Side-chain changes at the interface of a minibinder with an MmcQ-like protein

The target is an MmcQ-like protein with the sequence: MDIEQIRDFYLKLDYVSESFPFDDTVLVFKVGSKMFGYIPLDREEPYICLKCDPDRAIDLRAHYDAIEPAYHMNKAHWNGLHLRRGLPRELVLDLVQHSYDLVWRGLTKKERERLKSTASNP

The starting design is a 63-residue minibinder with the sequence: MTVEELAKEVINAVKAAGERPLSEYLEIFERLAKKHGVSRKVYKYALMNLYDYLEDNRPELFD

Structure prediction before any mutation:
């Protein structure tokens, strides 16, 4: 998969935004106010970073050469994915969804209700 | 100084400070980043690590 396809996928998830909150070299994805992914754009090949359950992250890194501890973030919770190194498309999409779900469940109940009410809930 | 070293120092200082508003945690970050004279790369990724930590451990700060 390429970066554009991944951006198309995450934009279909509820309450997702993308921005450059620090500088133009790191594209950040948030659900509500919280980051669930980032893309360092100052690298030579396509590379995305996603939050992951720590035990799952260990297993993924053992199984896939293309998956490693994320660039400059907490290595227990963040994976880096090399998109040109043969990762199955379905796995990449599952890991995007996994990161989103982890962060969504970590939002406060107040924040989740606020996001829902600004979208459609009376 | 590396991203990991600054992030660890900042998070330890934030833990030691106890419950504070977000602005006070950001002041701690700025002081430590200035103290070490860090590069732009180290600054931004250490700040990202601080936000990641606070979002997990103090989510009410972002309501």
């Amino acid at each position: 998969m390429d970066i554009e396809q991944i951006r198309d996928f995450y934009l279909k998830l509820d309450y997702v935004s993308e921005s450059f909150p620090f500088d133009d070299t790191v594209l950040v994805f948030k659900v509500g106010s919280k980051m669930f992914g980032y893309i360092p754009l100052d690298r030579e090949e396509p590379y995305i970073c996603l939050k992951c359950d720590p035990d799952r992250a260990i297993d993924l890194r053992a199984h896939y050469d293309a998956i490693e501890p994320a660039y400059h973030m907490n290595k227990a919770h963040w994976n880096g994915l090399h998109l040109r190194r043969g990762l199955p498309r379905e796995l990449v999409l599952d890991l995007v969804q996994h990161s989103y779900d982890l962060v969504w469940r970590g939002l406060t109940k107040k924040e989740r209700e606020r996001l829902k009410s600004t979208a459609s809930n009376p | 100084m590396t991203v990991e070293e600054l992030a660890k120092e900042v998070i330890n200082a934030v833990k030691a400070a106890g419950e504070r508003p977000l602005s006070e945690y950001l002041e701690i970050f700025e002081r430590l980043a200035k103290k070490h004279g860090v590069s732009r790369k180290v600054y931004k990724y250490a700040l990202m690590n601080l936000y990641d930590y606070l979002e997990d451990n103090r989510p009410e700060l972002f309501d």

The site combines nonpolar and aromatic target residues, among them Phe22, Val26, Met35, Tyr38, Tyr71, Met73 and Trp78, with charged ones such as Asp23, Lys34 and Lys51. The binder meets it mainly through its third helix and the loop that follows. All structures and outcomes are computed rather than measured, with each effect judged by how one predicted interface scores against another. Each round starts from the best design so far, called the parent sequence.

The first round changes lysine 44 to alanine, and the variant is predicted to bind better. In the third helix, Lys44 forms a salt bridge with target Asp23, hydrogen bonds to Thr25 and lies against Val26. Ala44 instead rests on target Phe22 and Asp23, while binder Lys41 gains a salt bridge with target Asp42. A small side chain may let the helix settle more favorably, outweighing the lost polar contacts. Ala44 is carried forward.

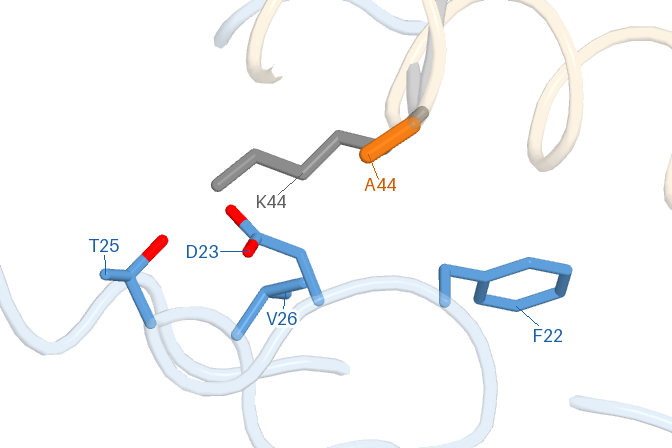
Lysine 44 to alanine, with the old side chain in gray, the new one in orange, and target Phe22, Asp23, Thr25 and Val26 in blue. Each close-up shows one of several predicted models, with close polar atoms joined by dashes; the text counts only contacts that most of the models share.

The second round pairs arginine 40 to isoleucine with phenylalanine 62 to isoleucine, and the modelled interaction gets weaker. Position 40 trades salt bridges with target Asp23 and Asp24 for nonpolar contact with Phe22. In the terminal loop, position 62 trades a backbone hydrogen bond to target Ser33 for contact with Lys34. Other contacts shift too, and neither change can be blamed individually.

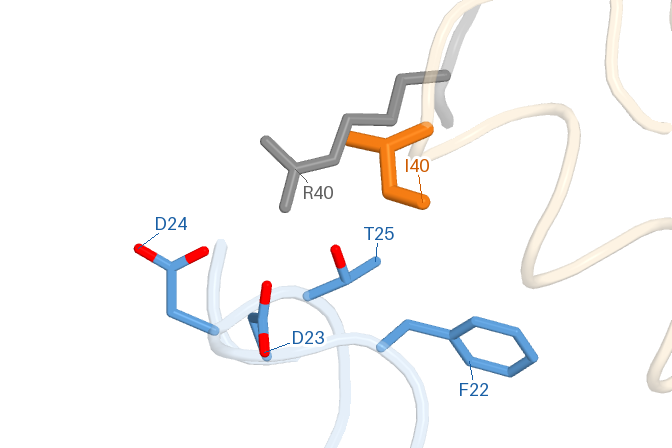
Arginine 40 to isoleucine, with target Phe22, Asp23, Asp24 and Thr25.

Changing methionine 48 to glutamate is predicted to destabilize the complex severely. Met48 reaches from the third helix into a pocket formed by target Phe22, Val26, Met35, Tyr38 and Met73. The variant cannot be placed reliably on the target, so its contacts are unknown, but burying a carboxylate in such nonpolar surroundings is probably costly.

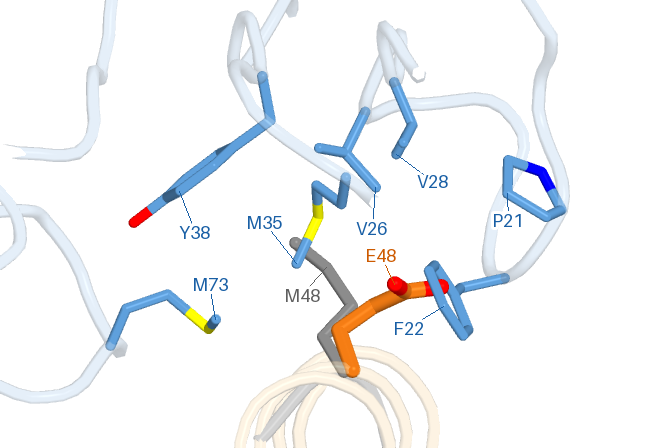
Methionine 48 to glutamate, laid onto the parent's pose, with target Pro21, Phe22, Val26, Val28, Met35, Tyr38 and Met73.

A turn further along the helix, aspartate 52 to glutamate is inferior by the score. Glu52 keeps the salt bridge with target Lys51, the contact with Met73 and the hydrogen bond to Trp78, but loses the hydrogen bond to His77. Binder Glu55 also loses its bond to the backbone of target Met35, which suggests that the extra methylene disturbs the local fit.

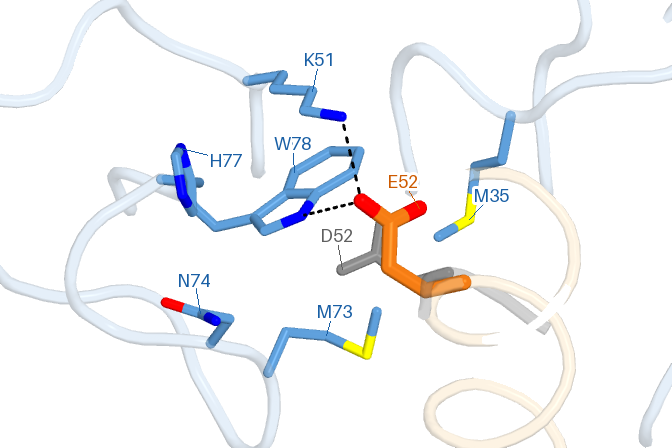
Aspartate 52 to glutamate, with target Met35, Lys51, Met73, Asn74, His77 and Trp78.

The fifth round changes methionine 48 to phenylalanine, and the design is predicted to bind far worse. No dependable model of the complex emerges. Nonpolar character alone seems insufficient for this pocket, where a rigid ring may be unable to follow the space that flexible methionine fills.

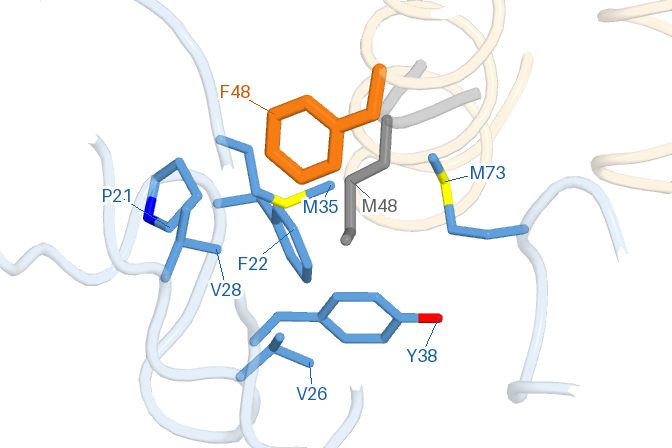
Methionine 48 to phenylalanine, with target Pro21, Phe22, Val26, Val28, Met35, Tyr38 and Met73.

Changing aspartate 52 to serine leaves predicted binding about the same. Ser52 only grazes target Met35, Met73 and Trp78, and lacks aspartate's salt bridge and hydrogen bonds. Those bonds may bring little net benefit, perhaps because they barely repay the cost of stripping water from a charged group. The parent sequence keeps Asp52.

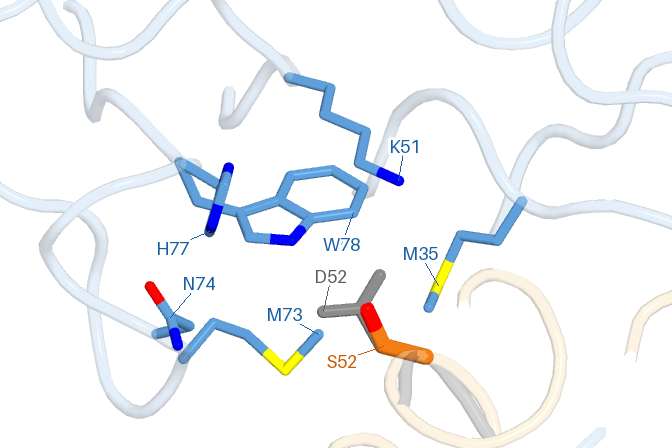
Aspartate 52 to serine, with target Met35, Lys51, Met73, Asn74, His77 and Trp78.

With the change of aspartate 52 to glutamine, the modelled interaction gets weaker. Gln52 lies against target Met35, Met73 and Trp78 without aspartate's polar bonds, and binder Glu55 again loses its hydrogen bond to the target's Met35 backbone. Since serine is tolerated while glutamate and glutamine both fall behind, length is a likelier cause than charge.

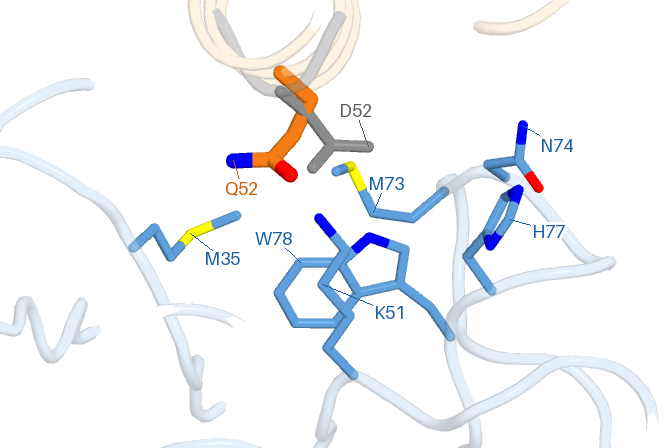
Aspartate 52 to glutamine, with target Met35, Lys51, Met73, Asn74, His77 and Trp78.

In the eighth round, arginine 40 to lysine is roughly level with the parent sequence by the score. Lys40 keeps the salt bridge with target Asp24 and gives up the one with Asp23. A positive charge near this acidic loop may serve about equally well in either form. Arg40 stays.

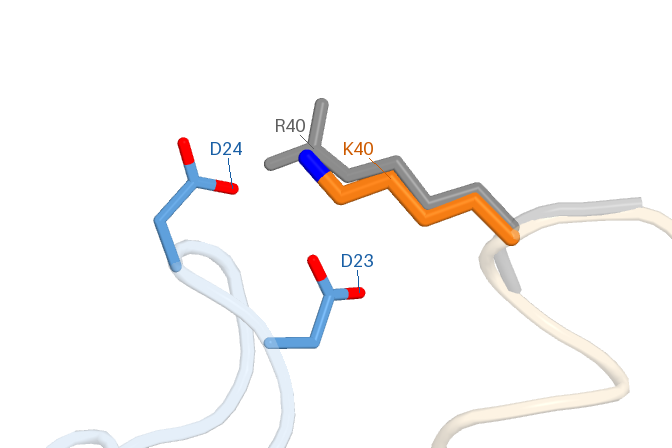
Arginine 40 to lysine, with target Asp23 and Asp24.

Changing phenylalanine 62 to aspartate is predicted to destabilize the complex. The backbone hydrogen bond to target Ser33 disappears, and Asp62 finds no lasting partner. Binder Pro59 loses its contact with target Thr108, binder Asp63 its hydrogen bond to that residue, and binder Glu55 its backbone bond to target Lys34. The aromatic ring may therefore help to position the whole terminal loop.

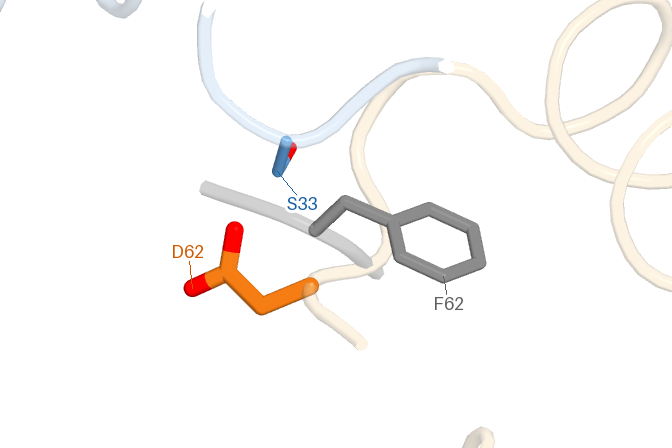
Phenylalanine 62 to aspartate, with target Ser33.

The tenth round changes glutamate 55 to glutamine, and the modelled interaction gets stronger. Near the end of the third helix, Gln55 still lies against target Lys34 and hydrogen bonds to the backbone of Met35, although its own backbone bond to Lys34 is lost. Binder Phe62 gains contact with target Lys34. A neutral amide, which can both donate and accept hydrogen bonds, may suit a place beside the target's backbone better than a carboxylate. Gln55 joins Ala44 in the parent sequence.

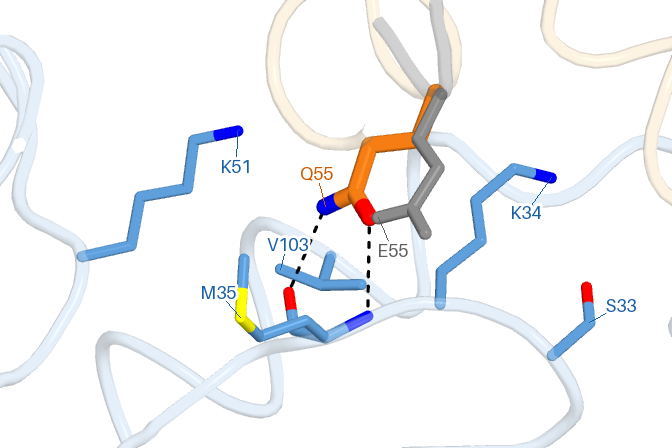
Glutamate 55 to glutamine, with target Ser33, Lys34, Met35, Lys51 and Val103.

Changing glutamate 19 to proline makes no appreciable difference to predicted binding. The position lies in a binder loop, and neither residue keeps in touch with the target. A salt bridge between binder Arg40 and target Asp24 appears without evident benefit, and the change is not kept.

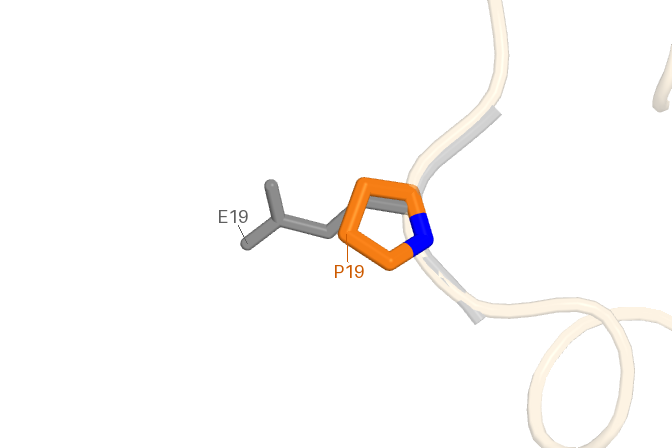
Glutamate 19 to proline, with no target residue near enough to be drawn.

In the twelfth round, tyrosine 45 to tryptophan gives a design predicted to bind far worse. Tyr45, in the third helix, sits against target Val26, Tyr38, Tyr71 and His72. Trp45 keeps these partners and adds Met73, but binder Met48 loses touch with target Val26 and Tyr38, and binder Ala44 with target Asp23. In this sequence, the larger ring seems to fit at the expense of its neighbors.

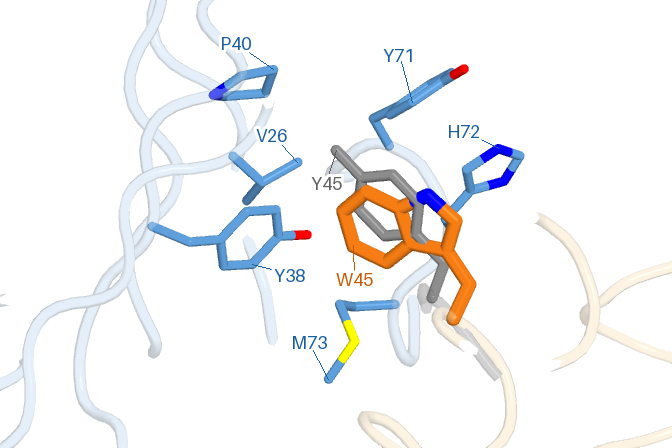
Tyrosine 45 to tryptophan, with target Val26, Tyr38, Pro40, Tyr71, His72 and Met73.

The thirteenth round combines tyrosine 43 to arginine with tyrosine 45 to tryptophan, and the pair is superior by the score. Trp45 has the same partners as in the previous round, but binder Met48 now keeps its pocket contacts and also reaches target Val28. Binder Lys41 exchanges a hydrogen bond to target Tyr71 for a salt bridge with Asp23 and a hydrogen bond to Thr25.

Only Arg43 separates this variant from the previous one, yet neither tyrosine nor arginine there makes steady contact with the target, so direct contacts do not explain the reversal. Arg43 may alter how the helix sits, and its effect without Trp45 is untested. Both changes enter the parent sequence.

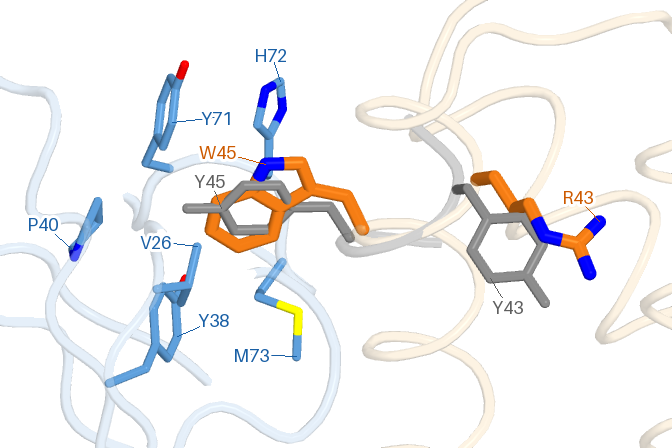
Tyrosine 45 to tryptophan together with tyrosine 43 to arginine, with target Val26, Tyr38, Pro40, Tyr71, His72 and Met73.

On changing methionine 48 to leucine, the modelled interaction gets much weaker. Leu48 touches target Phe22, Val28 and Met73 but no longer Val26, Met35 or Tyr38, and binder Lys41 loses its bonds to target Asp23 and Thr25. The shorter, branched side chain probably leaves part of the pocket empty. Together with the glutamate and phenylalanine results, this points to a need for length, flexibility and nonpolar character at once.

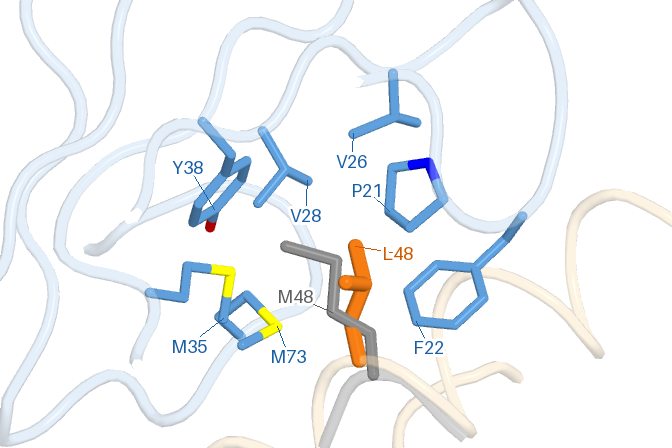
Methionine 48 to leucine, with target Pro21, Phe22, Val26, Val28, Met35, Tyr38 and Met73.

The fifteenth round changes tryptophan 45 to leucine, and the variant is predicted to bind worse. Of the target residues that meet the indole ring, Leu45 retains only His72. Binder Met48 also slips away from target Val28, and binder Phe62 no longer presses against target Ser33. Leucine appears too small to span the surface that an aromatic ring covers.

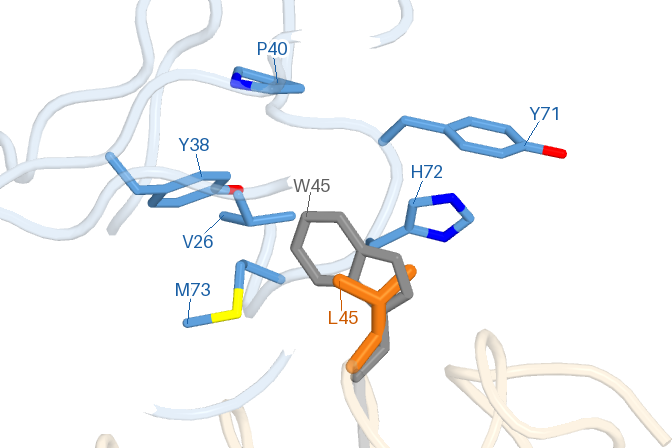
Tryptophan 45 to leucine, with target Val26, Tyr38, Pro40, Tyr71, His72 and Met73.

Changing asparagine 49 to glutamate is predicted to destabilize the complex. Asn49 hydrogen bonds to the backbone of target His72 and rests on Met73, whereas Glu49 keeps only the latter contact. Binder Trp45 also parts from target Met73, and binder Met48 from target Val28. The short amide probably donates a hydrogen bond that a carboxylate cannot, so its loss may loosen the nearby packing. Asn49 is retained.

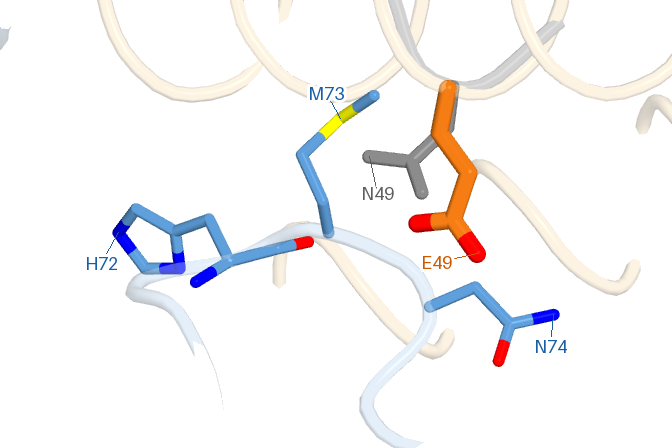
Asparagine 49 to glutamate, with target His72, Met73 and Asn74.

The best design overall comes from the thirteenth round and is predicted to bind far better than the start, with a confidently modelled interface. It carries tyrosine 43 to arginine, lysine 44 to alanine, tyrosine 45 to tryptophan and glutamate 55 to glutamine.

Its sequence is: MTVEELAKEVINAVKAAGERPLSEYLEIFERLAKKHGVSRKVRAWALMNLYDYLQDNRPELFD

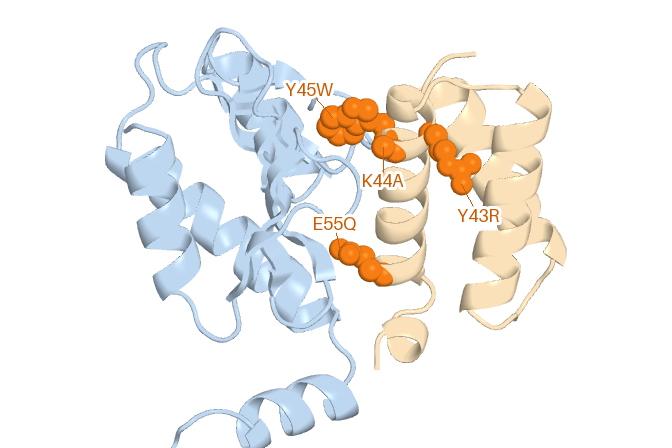
The whole final complex, with the target in pale blue, the binder in pale orange and the side chains that differ from the start as orange spheres.

Against this target, the predictions favor a helix that sets methionine at position 48 into the pocket lined by target Phe22, Val26, Val28, Met35, Tyr38 and Met73. Around it they favor a small residue at 44, a short amide at 49 and a neutral amide at 55, the last two bonding to the target's backbone. Position 45 does best with an aromatic ring, although tryptophan is favored only in company with Arg43. Basic residues at 40 and 41 complement the target's aspartates in the models, and Phe62 appears to support the terminal loop near target Ser33 and Thr108. Position 52 accepts a short side chain, either aspartate or serine. The predictions count most heavily against a charged, aromatic or branched replacement at 48 and against tryptophan at 45 on its own. They also disfavor leucine at 45, longer side chains at 52, and acidic residues at 49, 55 and 62.